Variants of a minibinder against bacterial holo-[acyl-carrier-protein] synthase

The target was bacterial holo-[acyl-carrier-protein] synthase.

Target sequence: MSVIGTGVDLVECARIQRSIDRFGDHFLHRVFTDGEIEYSMSMKFPERHLAARFAGKEAVAKAFGTGIGKAMGWRNIDIRKKESGEPFLVFSGPAEAFAAKRGVTSALITLSHTEHHAMASVVLQGPQSETRISRTHTN

Starting binder sequence: QSSTYTLLAVDISLERDEILKEAKKNGKKLTKEEVRDKLKPKFEEITAEYGITDITFEELMAQ

In silico complex, binder last:
């Protein structure tokens, strides 16, 4: 396995709350999947969990080197939780195709937040593709 | 880019959607310049509130 890319992002929870206050469901559905909204809104401080997922999507886009856009769309990057509570990434549509094209077979994410800030870190991995057995001789 | 800059872009895109929705409700199709004229005050409001000083409206819209 080799690292294909890494990304990190930090976001103010209050900025996320501000967008929710200003735009409501329009903001939520522009950025987040239905599952992400459902989970975050079930929590005592939804803006902290939404901020963490916003940071997560940004960190993914940075790791791919693309930014959020046609290939790495907001809603095509879905941040879910395992039974253990560990977050994991699911890519859909163009993002799934792009990840496959780039040779990504593992996308790791961790999330953290305080009252004021949320952050995410992403590591993209793929199989070691280079073999040097018969073609590594120096001439 | 920081999350502050990306979130600003999202907020501005949502403001643009509201401007276009209101125009459509009134049976109006705005020019690009008319949209930009309505959008720039929103950009200034949001950036002033958050102390964002390192991007102009023109730079944001060029993206």
């Amino acid at each position: 396995m080799s690292v294909i890319g890494t990304g990190v992002d930090l976001v103010e929870c209050a900025r996320i709350q501000r967008s929710i206050d200003r735009f409501g469901d329009h903001f939520l559905h522009r950025v987040f999947t239905d599952g992400e909204i459902e989970y975050s809104m079930s929590m005592k401080f939804p803006e902290r969990h939404l901020a963490a997922r916003f940071a997560g999507k940004e960190a993914v886009a940075k790791a791919f080197g693309t930014g959020i856009g046609k290939a790495m769309g907001w809603r095509n990057i879905d941040i879910r939780k395992k039974e253990s509570g560990e977050p994991f990434l699911v890519f859909s549509g163009p993002a799934e195709a792009f990840a496959a094209k780039r040779g990504v077979t593992s996308a790791l994410i961790t999330l953290s937040h305080t009252e004021h800030h949320a952050m995410a870190s992403v590591v993209l991995q793929g199989p070691q593709s280079e073999t040097r057995i018969s073609r590594t001789h120096t001439n | 880019q920081s999350s502050t800059y990306t979130l600003l872009a999202v907020d501005i895109s949502l403001e643009r959607d509201e401007i276009l929705k209101e125009a459509k409700k009134n049976g109006k199709k705005l020019t690009k310049e008319e949209v930009r004229d309505k959008l720039k005050p929103k950009f200034e409001e949001i950036t002033a509130e958050y102390g964002i000083t390192d991007i102009t409206f023109e730079e944001l819209m060029a993206q």

All structures and binding outcomes described here were computed predictions, and none was measured experimentally.

1. E49L+Y50F was predicted to be tolerated, with no real change from the starting design, which remained the parent sequence. Binder Glu49 had formed a salt bridge with target Arg18, whereas leucine made no lasting contact. Phenylalanine at binder position 50 lay against target Arg15 and Arg18 as tyrosine had, suggesting that neither the salt bridge nor the tyrosine hydroxyl was essential.

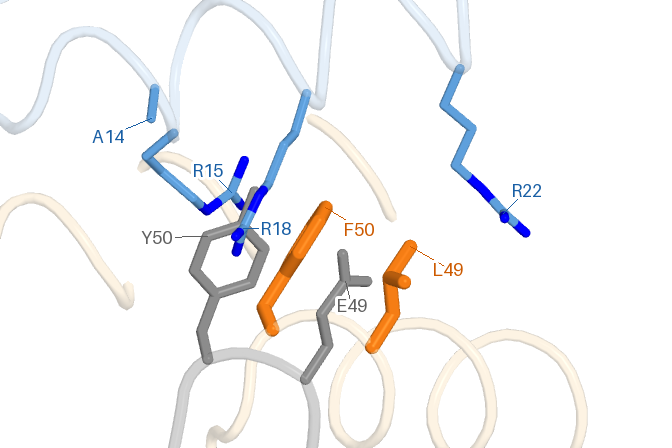
E49L+Y50F is shown near target Ala14, Arg15, Arg18 and Arg22, with old side chains in gray, new ones in orange and target residues in blue. These views use one predicted model apiece and draw its polar contacts as dashes; the text counts only contacts that most of the models share.

2. K42T+E45P was predicted to be damaging and was not kept. Binder Thr42 removed a positive charge from beside target Arg22, but Pro45 gave up a salt bridge to that arginine, and binder Ile46 also lost contact with it. Proline may additionally have distorted the binder's second helix, although the effects of the two swaps were not separated.

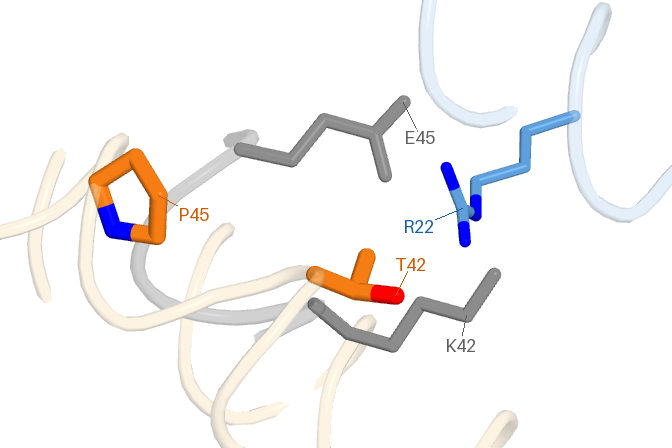
K42T+E45P is shown beside target Arg22.

3. For L8A+L14F, the predicted effect was severely damaging, and the parent sequence stood. In the binder's first helix, Leu14 had nestled among target Phe23, His26, Phe27 and Arg30, while Leu8 only grazed target Arg15. The variant could not be placed reliably on the target, so its contacts were unknown. A phenyl ring may have been too bulky for the leucine's site, but a contribution from L8A could not be excluded.

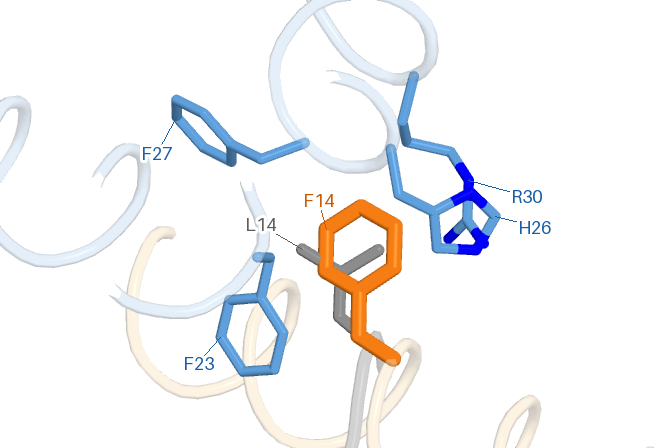
L14F is shown with target Phe23, His26, Phe27 and Arg30.

4. Y5F was predicted to be advantageous, and the variant became the parent sequence. The swap removed a hydroxyl group from an aromatic side chain in the binder's first helix. Neither residue touched the target consistently, so the contacts did not explain the gain.

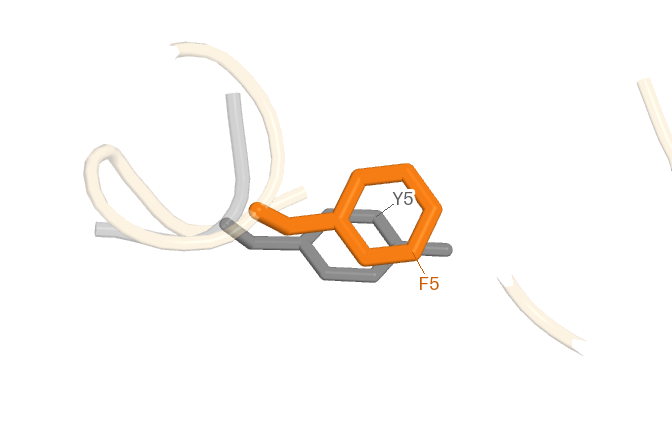
Y5F is shown with no target residue near enough to be drawn.

5. S13R+E45V was damaging in the prediction and was set aside. Binder Ser13 had formed a hydrogen bond with target Arg30; arginine still touched that residue but brought two positive charges together. Binder Val45 merely brushed target Arg22, where glutamate had made a salt bridge. Either swap could have worsened the charge match with this arginine-rich surface.

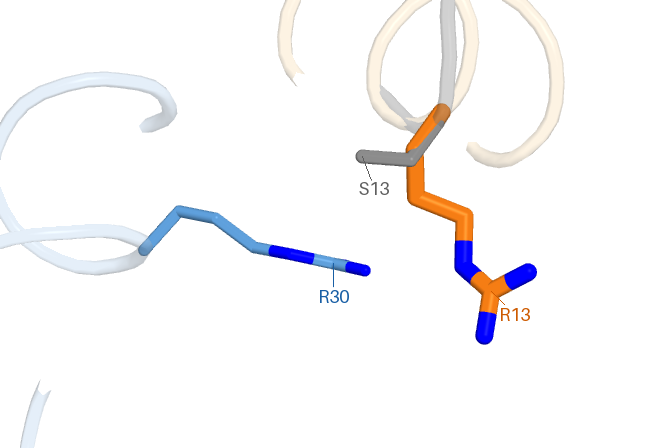
S13R is shown next to target Arg30.

6. S3T was predicted to be tolerated but brought no advantage, so serine stayed. Binder Ser3 had formed hydrogen bonds with target Asp9 and the backbone of target Leu10, while resting against target Val11. Threonine kept the Asp9 and Val11 contacts, lost the backbone bond and reached target Phe54. Its extra methyl group may have offset a polar loss with a nonpolar gain.

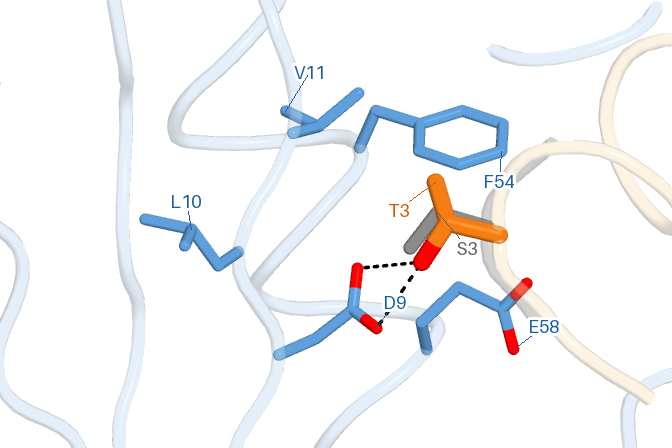
S3T is shown among target Asp9, Leu10, Val11, Phe54 and Glu58.

7. The pair L14V+E15I was predicted to be damaging and was dropped. The shorter binder Val14 still met target Phe23, His26 and Arg30 but no longer reached Phe27. Binder Ile15 stayed against target Phe23 without the glutamate's salt bridge to target Arg22. New contacts between binder Glu18 and target His26, including a hydrogen bond, apparently did not compensate.

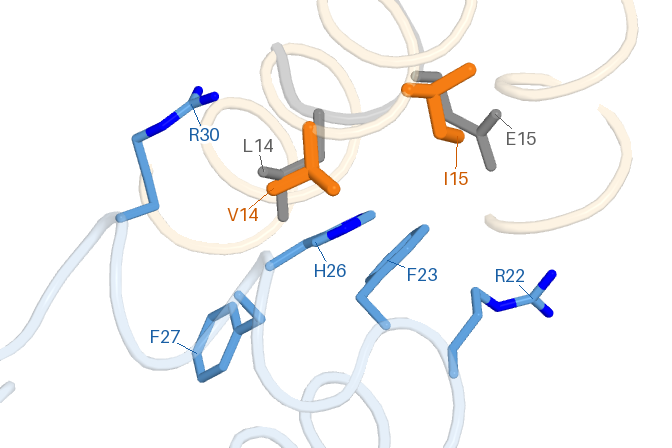
L14V+E15I is shown with target Arg22, Phe23, His26, Phe27 and Arg30.

8. D11L+E44D was predicted to be advantageous, and both swaps entered the parent sequence. Binder Asp11 had formed a hydrogen bond with target Ser19 and touched Phe23, whereas leucine lay against both Phe23 and Phe27. Binder position 44 made no stable target contact before or after. Elsewhere, binder Thr4 and Tyr50 gained hydrogen bonds to the target, while Ser3, Thr6 and Leu7 lost some packing. Covering the aromatic patch with a hydrophobic side chain was a plausible source of the gain, though that swap was not tested alone.

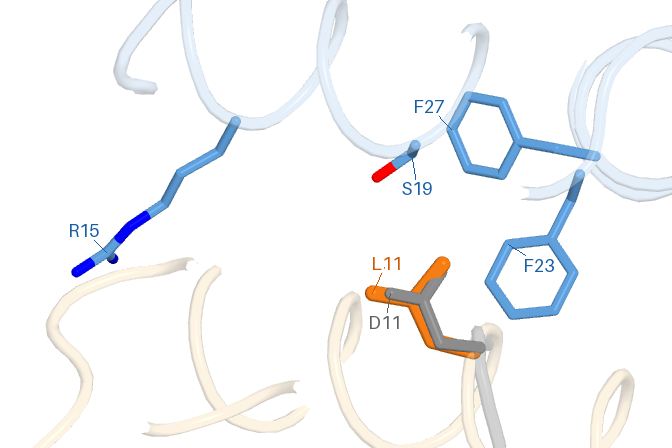
D11L is shown with target Arg15, Ser19, Phe23 and Phe27.

9. K32A+Y50N was predicted to be tolerated, roughly matching the parent sequence without replacing it. Binder Asn50 kept the packing and backbone hydrogen bond to target Arg15 and formed a hydrogen bond with Arg18, but lost the tyrosine's packing against Arg18 and its bonds to Ser19. Binder Leu11 now touched target Ser19, and position 32 stayed out of the interface. An aromatic ring at binder position 50 thus seemed dispensable.

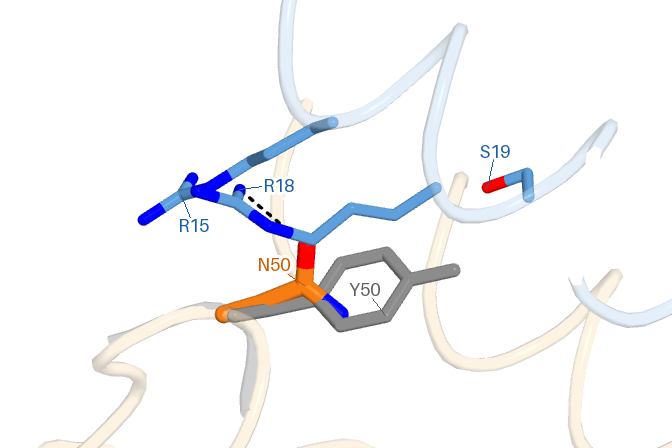
Y50N is shown beside target Arg15, Arg18 and Ser19.

10. With L7N+Y50D, the predicted effect was damaging, and neither swap was retained. Binder Leu7 had rested on target Phe27 and Phe54; asparagine left both rings for target Arg15 and Ser19. Binder Asp50 formed salt bridges with target Arg15, Arg18 and Arg22, but the tyrosine's hydrogen bonds disappeared, as did the bridges from binder Glu15 and Glu45 to Arg22. The new ion pairs may have partly displaced existing ones while failing to repay the lost hydrophobic contact.

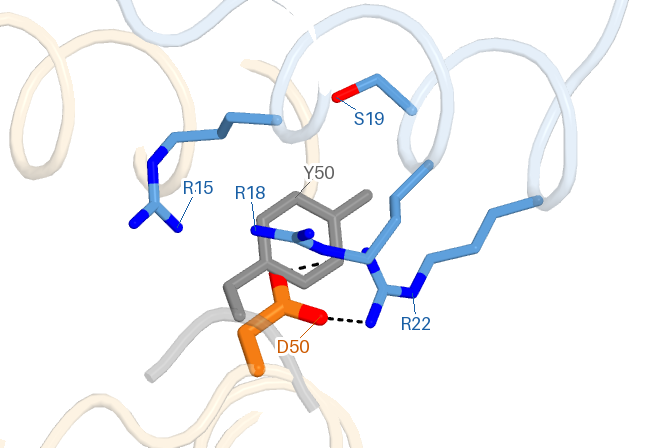
Y50D is shown among target Arg15, Arg18, Ser19 and Arg22.

11. I46L was tolerated in the prediction, with no clear benefit, and was not adopted. In the binder's second helix, Ile46 had leaned on target Arg22. Leucine kept that contact and also reached target Phe23, but the two similarly sized hydrophobic side chains appeared interchangeable.

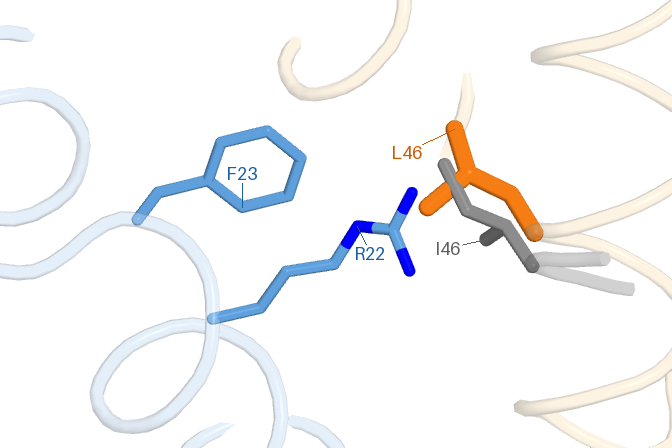
I46L is shown with target Arg22 and Phe23.

12. S3R was predicted to be damaging, so serine was retained. Binder Arg3 preserved the hydrogen bond to the backbone of target Leu10 and added packing against Asp9 and Leu10, so the contacts alone did not account for the decline. Since threonine had been tolerated, the site may have suited a small side chain better than a long, charged one.

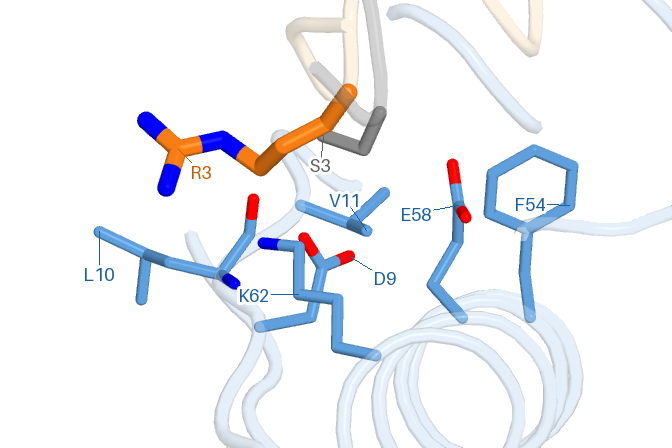
S3R is shown with target Asp9, Leu10, Val11, Phe54, Glu58 and Lys62.

13. T6D+E18I was predicted to be advantageous and gave the next parent sequence. Binder Ile18 reached target Phe23, whereas the parent's glutamate had made no persistent contact, and binder Leu11 gained contact with target Ser19. Binder Asp6 stayed against target Glu58 and Trp74 but traded the threonine's hydrogen bond to Glu58 for a close approach of like charges. Added hydrophobic cover on Phe23 was the easier explanation chemically, although neither swap was isolated.

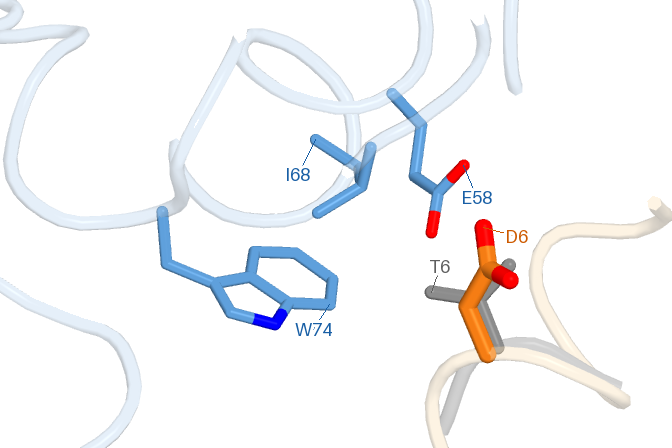
T6D is shown near target Glu58, Ile68 and Trp74.

14. E15M+Y50Q was predicted to be tolerated, an essentially neutral change that was not carried forward. Binder Met15 kept contact with target Phe23 but lacked the salt bridge to Arg22. Binder Gln50 formed hydrogen bonds with target Arg15 and Ser19 while losing Arg18, and binder Ile46 gained contact with Phe23. The retained and added contacts may have balanced those lost.

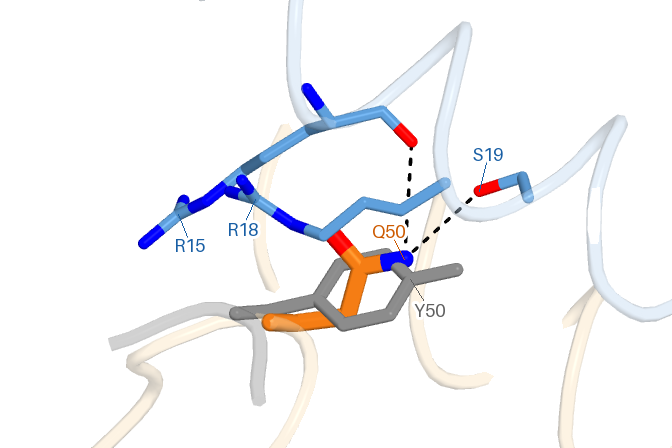
Y50Q is shown with target Arg15, Arg18 and Ser19.

15. L7N+L14H was predicted to be severely damaging and was discarded. Between them, the two binder leucines had covered target Phe23, His26, Phe27, Arg30 and Phe54. With both replaced by polar residues, no dependable bound arrangement emerged. Loss of hydrophobic packing at the center of the interface was a likely cause, but the share of each swap was unresolved.

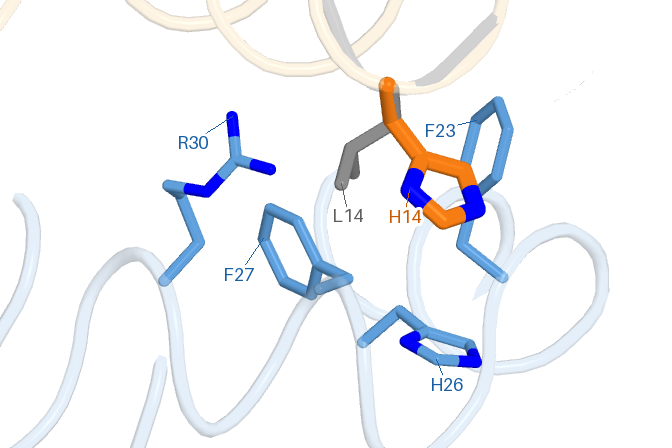
L14H, superimposed on the parent's pose, is shown with target Phe23, His26, Phe27 and Arg30.

16. For L11D+T47A, the prediction was damaging, and the parent sequence was unchanged. Binder Asp11 regained its hydrogen bond to target Ser19 but lost the leucine's contact with Phe27, and binder Tyr50 lost its bond to the Ser19 backbone. Neither residue at binder position 47 engaged the target steadily. Together with trial 8, this pointed to a preference for leucine over aspartate at position 11, although both comparisons included a second swap.

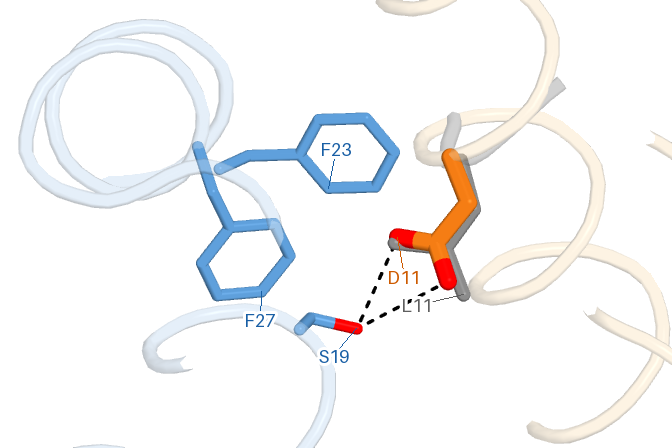
L11D is shown beside target Ser19, Phe23 and Phe27.

17. T4Y+L14W was predicted to be severely damaging and was not kept. Binder Thr4 had formed a hydrogen bond with target Arg15, and binder Leu14 had occupied the site lined by target Phe23, His26, Phe27 and Arg30. The variant's placement was too uncertain for contacts to be assigned. Tryptophan may have overfilled that site, as proposed for phenylalanine, though the larger Tyr4 could also have interfered.

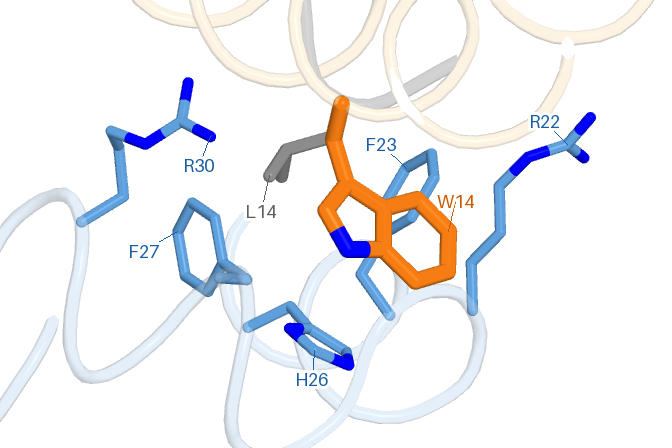
L14W, overlaid on the parent's pose, is shown with target Arg22, Phe23, His26, Phe27 and Arg30.

18. E15V was predicted to be tolerated, making little difference, and the parent sequence stood. Binder Val15 kept contact with target Phe23 and gave up the salt bridge to Arg22. Meanwhile, binder Lys42 was no longer close to that arginine, and binder Glu49 gained packing against target Arg18. The salt bridge thus seemed expendable, suggesting that L14V had been the costlier swap in trial 7.

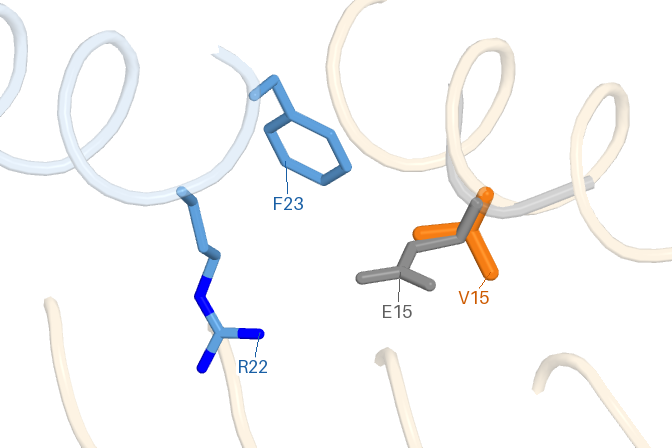
E15V is shown next to target Arg22 and Phe23.

The best design overall came from trial 13 and carried Y5F+T6D+D11L+E18I+E44D. Its predicted binding was far better than that of the starting design, and its interface was modelled with confidence.

Final binder sequence: QSSTFDLLAVLISLERDIILKEAKKNGKKLTKEEVRDKLKPKFDEITAEYGITDITFEELMAQ

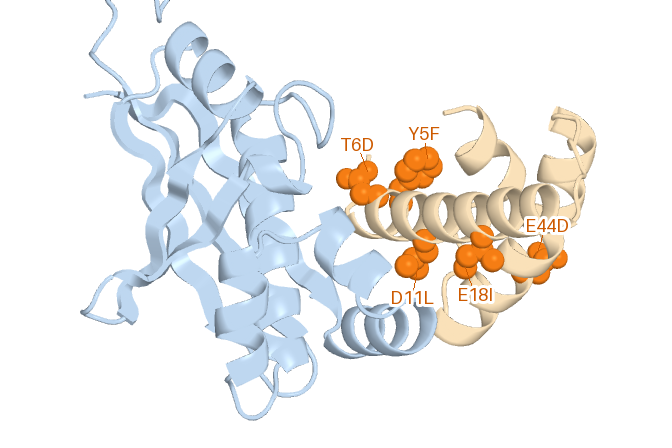
The whole final complex is shown with the target in pale blue, the binder in pale orange and the side chains that differ from the start as orange spheres.

Overall, the predictions favored a hydrophobic face on the binder's first helix, laid across the target's aromatic residues. Binder Leu7 met target Phe27 and Phe54, Val10 met Phe27, Val31 and Trp74, Leu11 and Leu14 both met Phe23 and Phe27, and Ile18 extended the cover on Phe23. Position 14 appeared the most demanding: every variant with a smaller, aromatic or polar replacement fared worse, although each carried another swap.

Around this face, the favored designs offered polar and acidic partners to the target's arginines. Binder Thr4 paired with target Arg15, Ser13 and Asp17 with Arg30, and Glu45 with Arg22. Binder position 3 suited a small hydroxyl-bearing residue, and position 46 accepted isoleucine or leucine. Positions 15 and 49 did not need their charge, and position 50 accepted aromatic or amide side chains. The predictions argued against arginine at binder position 3 and, on the evidence of paired swaps, against polar residues at 7 and 11, arginine at 13, loss of the acid at 45 and replacement of Leu14.